The binder covers a surface of PRTRC system protein C, from Gammaproteobacteria, made up of an exposed strand edge, a neighbouring helical stretch bearing tyrosines and a histidine, and the loops around them.

Target sequence: MTTNTITLVRVFKMGAVRLADPAPGVPAEEAVKLYAAAYPHLANAALGEPQVIGEELHYPVVLPDVKTKG

Starting antibody Fv: VH: EVQLVESGGGLVKPGGSLRLSCAASGFTFSDFDMHWVRQTPEKRLEWVATIWFDGDYTYFPDSVKGRFTISRDNAKNSLYLQMNSLRAEDTAVYYCARLVTGILVDESGIETVWGQGTTVTVSS VL: DIVMTQTPLSLSVTPGQPASISCKSSQRLSRLYRYPLLNWYLQKPGQSPQLLIYYASNRYSGVPDRFSGSGSGTDFTLKISRVEAEDVGVYYCMQSTQMPLTFGGGTKVEIK

In silico complex, binder last:
């Protein structure tokens, strides 16, 4: 008797940009914030409802209305 | 073919303004962050500005913050740099570029391109 | 700001000999990513910069295999196993681990 399992890879989606999961095993909202040094506006990011697409779990990045000026 | 073409450079006096343009072709412009990078007469490369793919977020180093504005028109495949209060140290060749940044899931985003550059000279 | 320091400032090489260029960052380029966000560029005379290596060690499409990149943490190296005449120009490293994006000061490579 064999059991098949599917492991979903987390992907953080910012529009058309698809960022790799920087820290598998870390809660998704904490993981995405590890990009904040390169993308400063992500320090305050939240995640929307994730969607399964193929073998990937896509988390849309949700940002507050206030834009970063630099 | 993937191409970026800058324009708008020239000679300007200190305190003046210039607007640089960059026309993109051969790729889906609205999918990518865009950057301006300048090369000084001493051949140093300096990052000048970044704009996110949809135009909502912009970033600048302290050296130009408050003087330069970056914008894009995705319908026209165009990137702009508005430079105000220009100083002699802003003299450089200005490149628009699509750079490899971040860890991308999709290798198609690795494709990179720089324009030919446009020269800005700030002199009395 | 992460300061990128390149050495040497210039290098004069006999054709067919190896060359090695160092790029050191003032702080670690994050270990949280699968790869360090460190790129190498070549600017040939009269041209705009062109990408050679991305993520410290990945050759860009069309780049000859005599170019290799290595390193992690703060220390990164670009090697050319056998320098050819077409390799002349200025080499730059760039980090994109954090804003502001910063470049090394450049290493001019020329043929003796």
């Amino acid at each position: 008797m064999t059991t098949n399992t599917i492991t979903l890879v987390r992907v953080f989606k910012m529009g058309a940009v698809r960022l790799a999961d920087p820290a598998p095993g870390v809660p998704a909202e904490e993981a995405v914030k590890l990009y904040a040094a390169a993308y400063p506006h992500l320090a305050n990011a939240a995640l929307g409802e994730p969607q399964v697409i193929g073998e990937e779990l896509h988390y849309p990045v949700v940002l507050p209305d206030v834009k970063t000026k630099g | 073919e993937v191409q970026l073409v800058e324009s708008g450079g020239g000679l300007v006096k200190p305190g003046g303004s210039l607007r640089l343009s960059c026309a993109a072709s051969g790729f889906t412009f609205s999918d990518f962050d865009m950057h301006w990078v300048r090369q000084t007469p001493e051949k140093r490369l300096e990052w000048v500005a970044t704009i996110w793919f949809d135009g909502d977020y912009t970033y600048f180093p302290d050296s130009v913050k408050g003087r330069f504005t970056i914008s894009r028109d995705n319908a026209k495949n165009s990137l702009y740099l508005q430079m105000n209060s220009l100083r002699a140290e802003d003299t450089a060749v200005y490149y628009c570029a699509r750079l490899v940044t971040g860890i991308l899931v999709d290798e198609s985003g690795i494709e990179t391109v720089w324009g030919q550059g446009t020269t800005v000279t700030v002199s009395s | 700001d992460i300061v990128m320091t390149q050495t040497p400032l210039s290098l004069s090489v006999t054709p067919g000999q190896p060359a090695s260029i160092s790029c050191k960052s003032s702080q670690r380029l994050s270990r949280l990513y699968r790869y360090p966000l460190l790129n190498w560029y070549l600017q040939k005379p009269g041209q705009s910069p062109q990408l050679l290596i991305y993520y410290a060690s990945n050759r860009y499409s069309g780049v000859p295999d005599r170019f290799s990149g290595s390193g992690s943490g703060t220390d990164f190296t670009l090697k050319i196993s056998r320098v050819e005449a077409e390799d002349v120009g200025v080499y730059y490293c760039m980090q994109s681990t954090q804003m502001p994006l910063t470049f090394g000061g450049g290493t001019k490579v020329e043929i003796k």

Every structure here is predicted, and every statement about binding is inferred from those predictions without any measurement. Binder residues are marked HC (heavy chain) or LC (light chain), and unmarked residues belong to the target. Numbering runs sequentially along each chain rather than following an antibody scheme.

At the start, CDR-H3 pairs backbone to backbone with R18 and A20, the aromatic residues of CDR-H2 cover M14, P40 and H41, and the light chain lies along the helical stretch. Each mutant is built on, and compared with, the best design so far, called the reference.

## Mutant 1

HC T58→S leaves the predicted binding about level, and the starting design remains the reference. Neither threonine nor serine makes a lasting target contact at this CDR-H2 position. A hydrogen bond appears between the HC G102 backbone and Y39, without evident benefit.

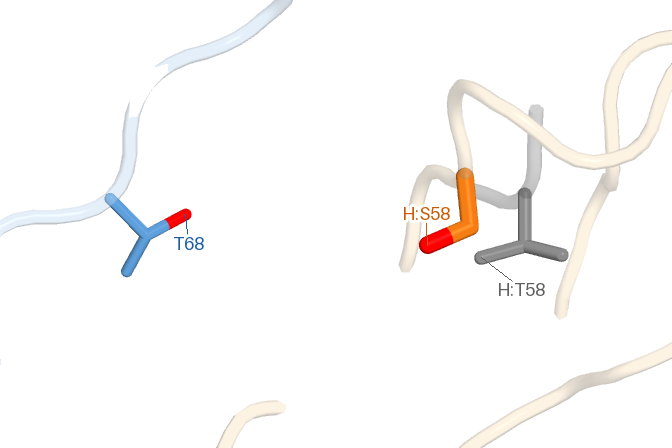
HC T58→S near T68, with the old side chain in gray, the new one in orange and the target in blue. Only one of the repeated predictions is pictured each time, with dashes for its possible hydrogen bonds; the description keeps to bonds found in a majority of the models.

## Mutant 2

HC Y57→W + HC T101→I + LC Q98→W gives a predicted loss. In the reference, HC Y57 rests against H41 and L63, HC T101 grazes Y39, and LC Q98 sits on A37. The mutant cannot be placed reliably on the target. Two added tryptophans may crowd the interface, but no single mutation can be blamed.

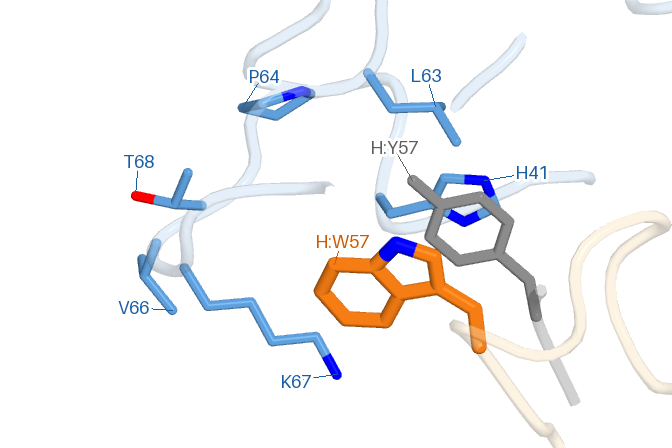
HC Y57→W with H41, L63, P64 and V66 of the target.

## Mutant 3

HC I103→R + LC Y33→R scores below the reference. HC I103 lies against A20 and shares a backbone hydrogen bond with it, while LC Y33 contacts Y35. The mutant has no dependable binding geometry, possibly because two long, charged side chains are a poor match for this largely nonpolar patch.

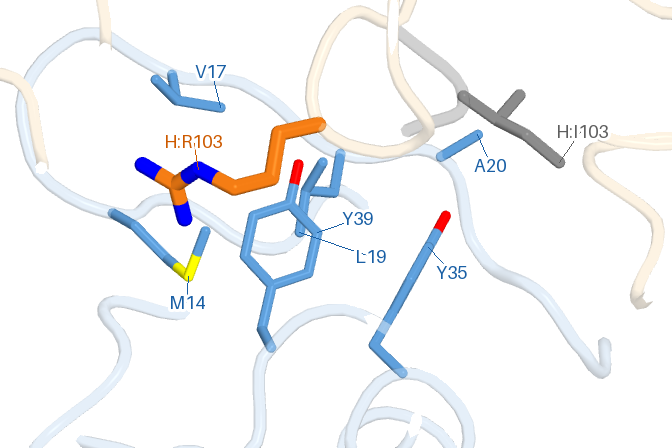
HC I103→R, overlaid on the reference pose, with L19, A20, Y35 and Y39.

## Mutant 4

For HC Y59→N, the predicted effect is negative. The tyrosine lies against P40 and H41 and hydrogen-bonds to H41, whereas with asparagine the binder's placement becomes uncertain. This lone mutation shows that the position matters. Asparagine can form hydrogen bonds too, but probably lacks the reach and flat surface needed here.

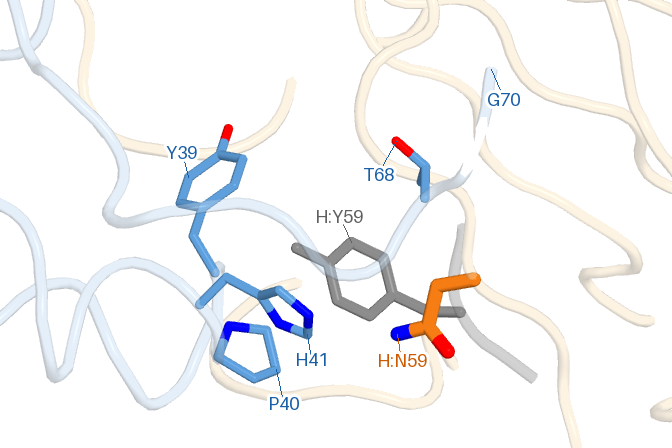
HC Y59→N beside Y39, P40 and H41.

## Mutant 5

HC F53→P + HC Y59→L + HC L104→M brings a predicted loss. It removes the rings that cover M14 and G15 (HC F53) and P40 and H41 (HC Y59), and replaces a leucine that only skims V17 to L19. No convincing complex emerges. Leucine cannot supply the tyrosine's hydrogen bond to H41, and proline may distort CDR-H2.

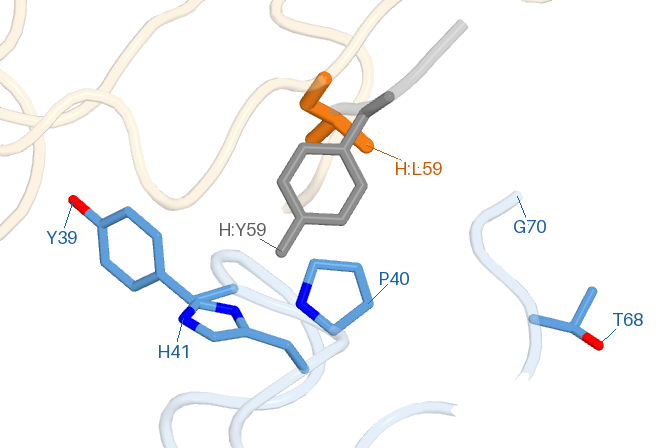
HC Y59→L beside Y39, P40 and H41.

## Mutant 6

HC T101→Y + LC L32→M scores about the same as the reference and is not kept. HC Y101 turns a glancing contact with Y39 into proper packing, and LC M32 reaches Y35 as well as L34. Both larger side chains fit, yet the added contact brings no clear predicted advantage.

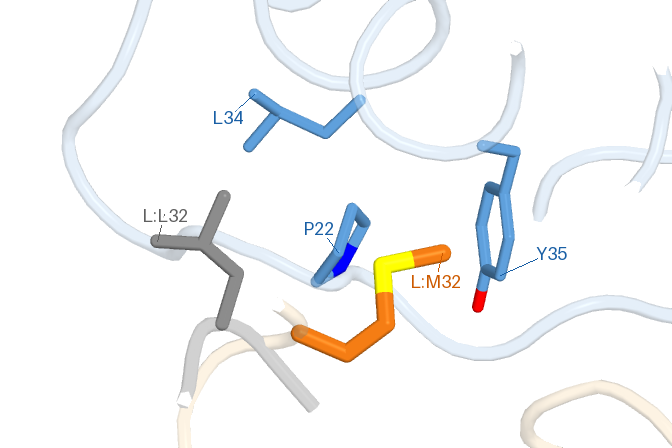
LC L32→M with P22, L34 and Y35.

## Mutant 7

With HC D56→Q + HC Y57→S + LC L32→I, the predicted effect is negative. Beforehand, HC D56 forms a salt bridge with K67, HC Y57 covers H41 and L63, and LC L32 meets L34. The new contacts are too uncertain to read. Losing the charge or the ring could explain the result, though the reshaped light-chain residue may also contribute.

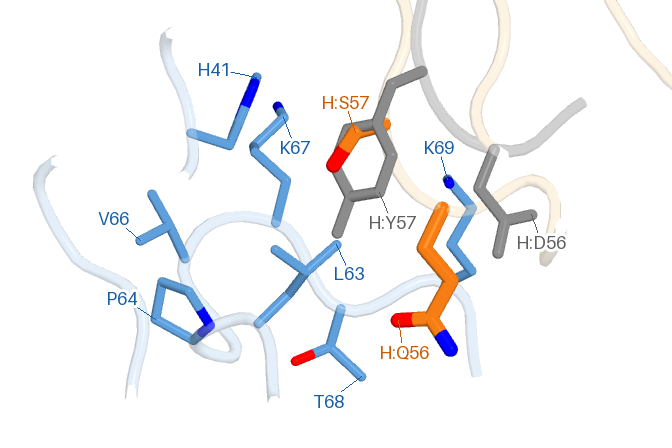
HC Y57→S + HC D56→Q with H41, L63, V66 and K67.

## Mutant 8

HC V105→Q + HC G109→Q gives a predicted gain and becomes the reference. HC Q105 keeps the valine's packing against V11 and R18 and its backbone pairing with R18, loses the packing on L19 and A20 in this model, and adds a hydrogen bond to E56. Where glycine made no stable contact, HC Q109 rests on R18 and bonds to its backbone. The HC I103 backbone also gains a hydrogen bond to Y35.

Glutamine's length and amide tip seem suited to the exposed polar groups along these strands, although the two mutations' contributions cannot be separated.

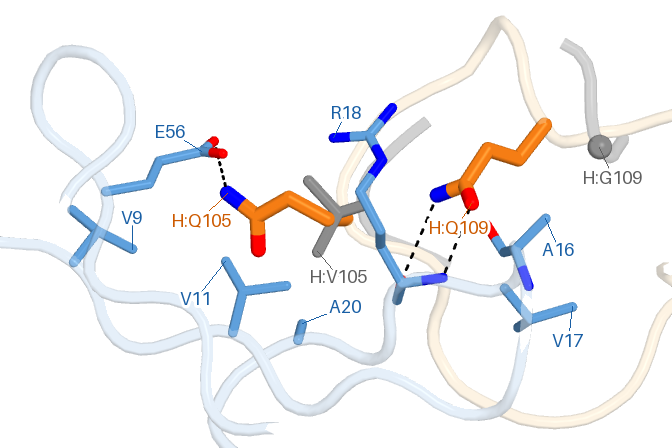
HC V105→Q + HC G109→Q with V11, R18, A20 and E56.

## Mutant 9

HC G102→F + LC L32→G + LC M99→G scores far above the reference, and all three mutations carry forward. HC G102 only brushes Y39, but the phenylalanine nestles among M14, L19, Y35, Y39 and L42. LC G32 gives up the leucine's packing on L34 and Y35 for faint contacts with P22, A23 and L34. LC G99 loses the methionine's contact with P40 but keeps the backbone hydrogen bond to A37.

Nearby, HC D33 and HC W52 now press against Y39, and HC D33 hydrogen-bonds to it. The HC T101 backbone bond to Y39 disappears, as does the packing of HC I103 on A20 and HC Q109 on R18. Filling the hydrophobic pocket between strand and helix is the likeliest explanation, though the glycines may help the loops settle.

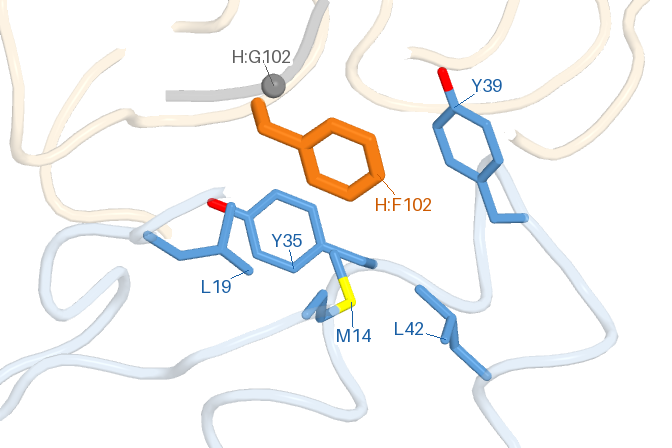
HC G102→F among M14, L19, Y35, Y39 and L42.

## Mutant 10

HC F53→Y + HC Y57→K + HC Y59→K produces a large predicted loss. In the reference, HC F53 covers M14 and G15, HC Y57 contacts H41 and V66, and HC Y59 spans Y39 to H41, bonding to both the backbone and side chain of H41. The mutant finds no settled position. Flexible, charged lysines probably cannot stand in for the rings around H41.

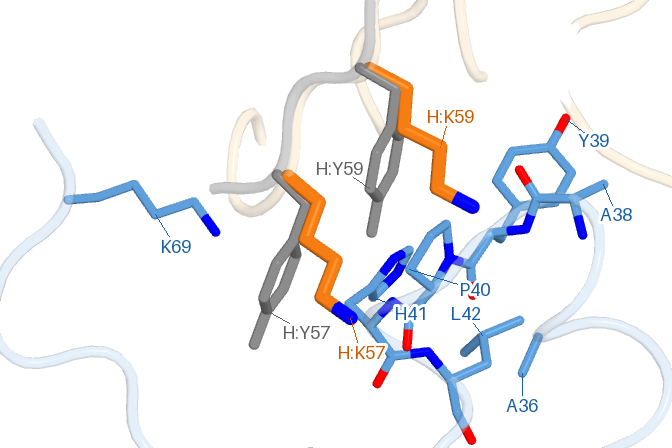
HC Y59→K + HC Y57→K, overlaid on the reference pose, with Y39, P40, H41 and K69.

## Mutant 11

The predicted effect of HC D33→F + HC F102→I + LC R34→Q is strongly negative. HC F33 still touches Y39 but loses the aspartate's hydrogen bond. HC I102 retains L19, Y35 and Y39 without reaching M14 or L42. LC Q34 preserves the arginine's contacts with D21, P22 and P24, while packing elsewhere shifts both ways. The contacts point toward the heavy chain, suggesting an underfilled pocket, a missed polar bond, or both.

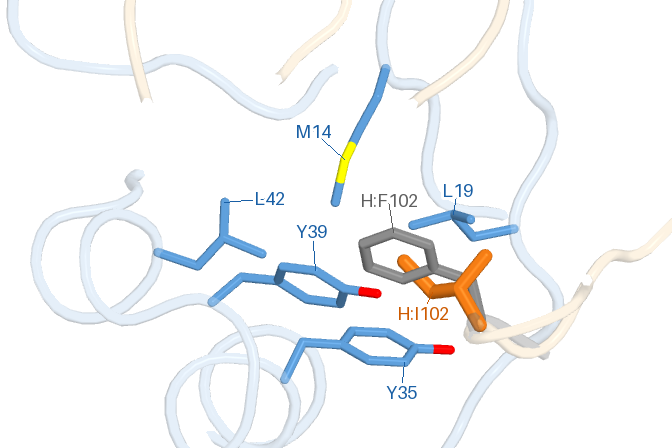
HC F102→I among M14, L19, Y35, Y39 and L42.

## Mutant 12

HC Y57→F + HC L104→F + HC D106→T scores far below the reference. HC F57 still meets H41 and V66, and HC F104 sits more firmly on V17 and L19 than leucine does. HC T106, however, loses the aspartate's salt bridge and packing with R18. HC Q105 also loses a contact with A20, and HC Q109 its bond to the A16 backbone. A weaker polar hold on the strand plausibly outweighs the added packing.

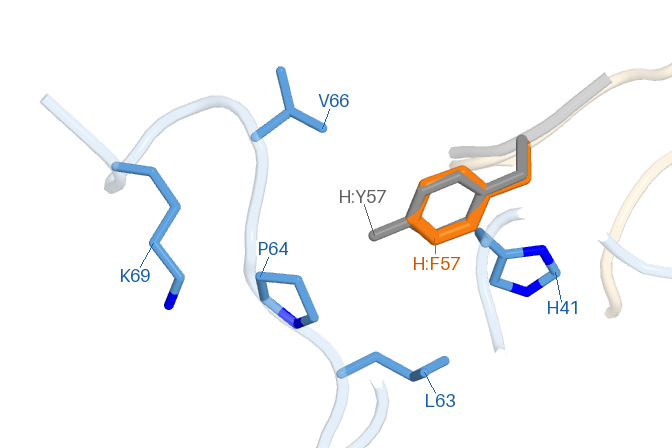
HC Y57→F with H41, L63, P64 and V66.

## Mutant 13

HC D31→I + HC T101→L leads to a large predicted loss. HC D31 contacts A16, and in this reference HC T101 both touches Y39 and hydrogen-bonds to it. The mutant's orientation is unresolved. Leucine lacks the threonine hydroxyl, and the site may be less accommodating than when it accepted tyrosine in mutant 6, but HC I31 could equally be responsible.

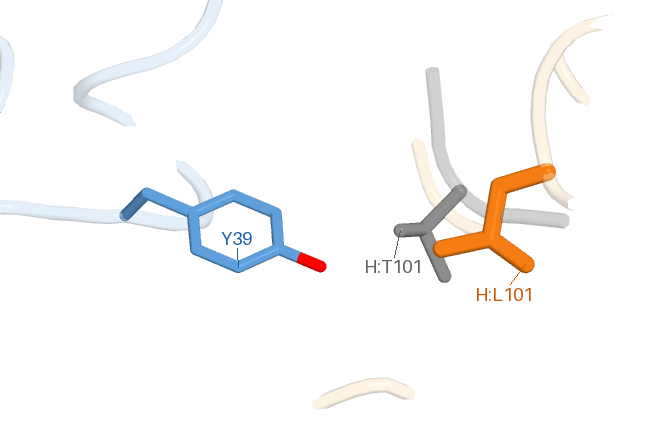
HC T101→L, overlaid on the reference pose, beside Y39.

## Mutant 14

For HC W52→E + HC Y57→H + HC D106→W, the predicted effect is sharply negative. The original residues cover M14, Y39, H41 and L42 (HC W52), contact H41 and V66 (HC Y57), and pair with the charge of R18 (HC D106). No trustworthy arrangement remains. Putting a carboxylate on a mostly nonpolar surface and removing a salt bridge are both likely costs.

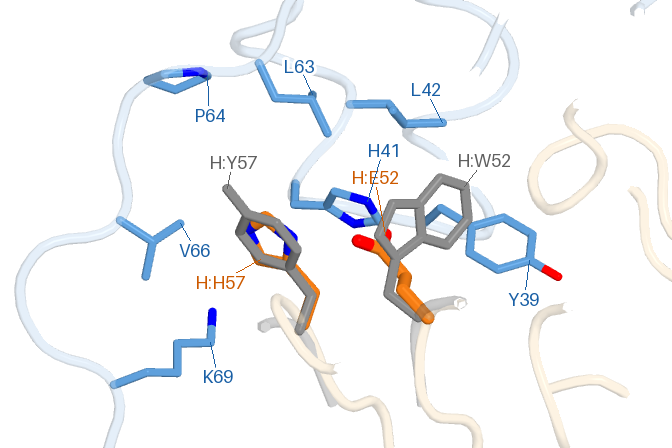
HC W52→E + HC Y57→H, overlaid on the reference pose, with Y39, H41, L42 and V66.

## Mutant 15

LC Y33→L scores above the reference and replaces it. The tyrosine contacts P22, L34 and Y35 and hydrogen-bonds to the backbone of the latter two. Leucine keeps only the packing against L34 and Y35, and HC I103 loses contact with P22. The predicted gain belongs to this mutation alone, but the contacts do not explain it. A smaller nonpolar side chain may simply fit more easily.

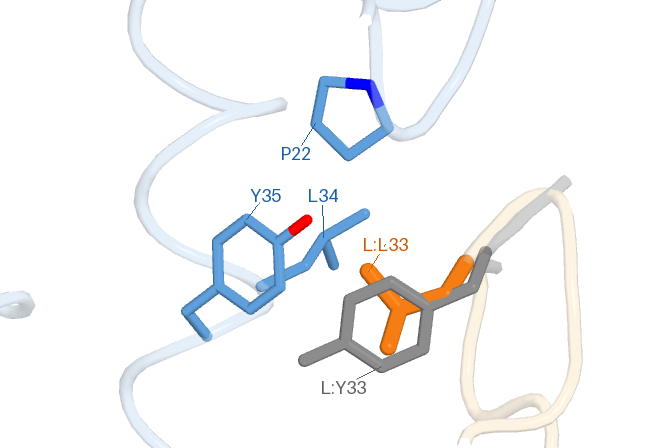
LC Y33→L with P22, L34 and Y35.

## Mutant 16

HC F102→G + LC G32→L + LC R34→G results in a large predicted loss. It takes the ring out of the hydrophobic pocket, restores bulk where LC G32 skims P22, A23 and L34, and removes an arginine that lies on P22 and P24 and bonds to the D21 backbone. The modelled complex is unreliable. The result fits a central role for HC F102 without isolating it.

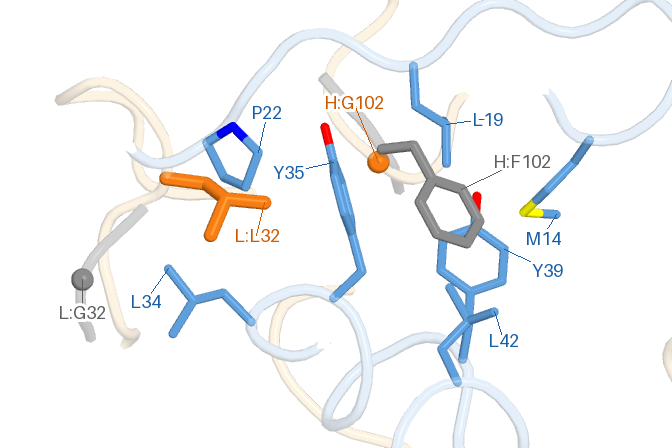
HC F102→G + LC G32→L with M14, L19, P22, L34, Y35 and Y39.

## Mutant 17

HC Y59→Q + HC Q109→L + LC Q98→L scores below the reference. HC Q59 bonds to the A38 backbone in place of the tyrosine's contacts with Y39, P40 and H41. HC L109 loses the hydrogen bonds to the A16 and R18 backbones and merely grazes V17, while LC L98 loosens the contact with A37. CDR-H1 also loses its packing on A16 and V17 and its bond to Y39, so the cost may be spread across several sites.

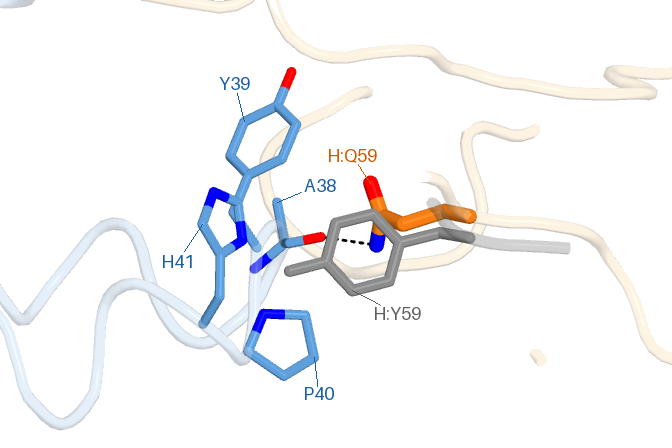
HC Y59→Q with A38, Y39, P40 and H41.

## The resulting design

The best design is mutant 15, which scores far above the start and has a confidently predicted interface. It carries HC G102→F + HC V105→Q + HC G109→Q + LC L32→G + LC Y33→L + LC M99→G.

Final sequence: VH: EVQLVESGGGLVKPGGSLRLSCAASGFTFSDFDMHWVRQTPEKRLEWVATIWFDGDYTYFPDSVKGRFTISRDNAKNSLYLQMNSLRAEDTAVYYCARLVTFILQDESQIETVWGQGTTVTVSS VL: DIVMTQTPLSLSVTPGQPASISCKSSQRLSRGLRYPLLNWYLQKPGQSPQLLIYYASNRYSGVPDRFSGSGSGTDFTLKISRVEAEDVGVYYCMQSTQGPLTFGGGTKVEIK

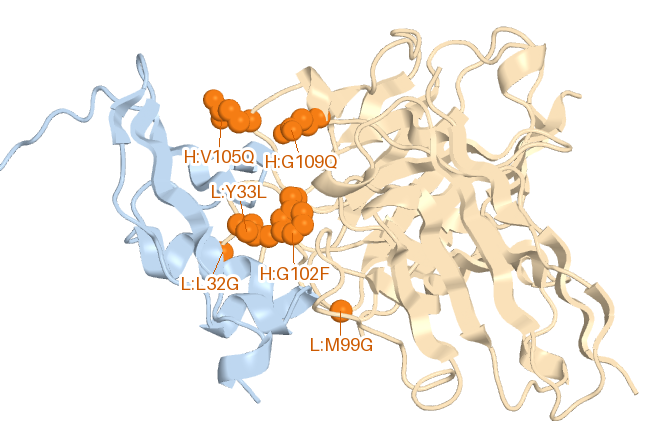
The whole final complex, with the target in pale blue, the binder in pale orange and the side chains that differ from the start as orange spheres.

## What the predictions favor

At the centre, the predictions favor a large hydrophobic ring at HC 102, filling the pocket lined by M14, L19, Y35, Y39 and L42. Beside it, the small polar residues HC D33 and HC T101 hydrogen-bond to Y39. Around H41, they favor the aromatic residues HC W52, HC Y57 and HC Y59. Of these preferences, only that for HC Y59 rests on a single mutation, and the others are inferred from combinations.

Along the strand edge, the favored arrangement combines backbone pairing through HC 103 and HC 105 with polar side chains: glutamine at HC 105 for E56, aspartate at HC 106 for R18, and glutamine at HC 109 for the exposed backbone. On the light chain, leucine is preferred to tyrosine at LC 33, LC R34 holds the loop from D21 to P24, and glycine is sufficient at LC 32 and LC 99.

The predictions argue against replacing the CDR-H2 aromatics with small or charged residues, shrinking HC F102, putting arginines against the patch around A20 and Y35, or stripping the polar partners from R18 and Y39. Extra bulk is not enough on its own, and appears most useful where the target offers a pocket to fill.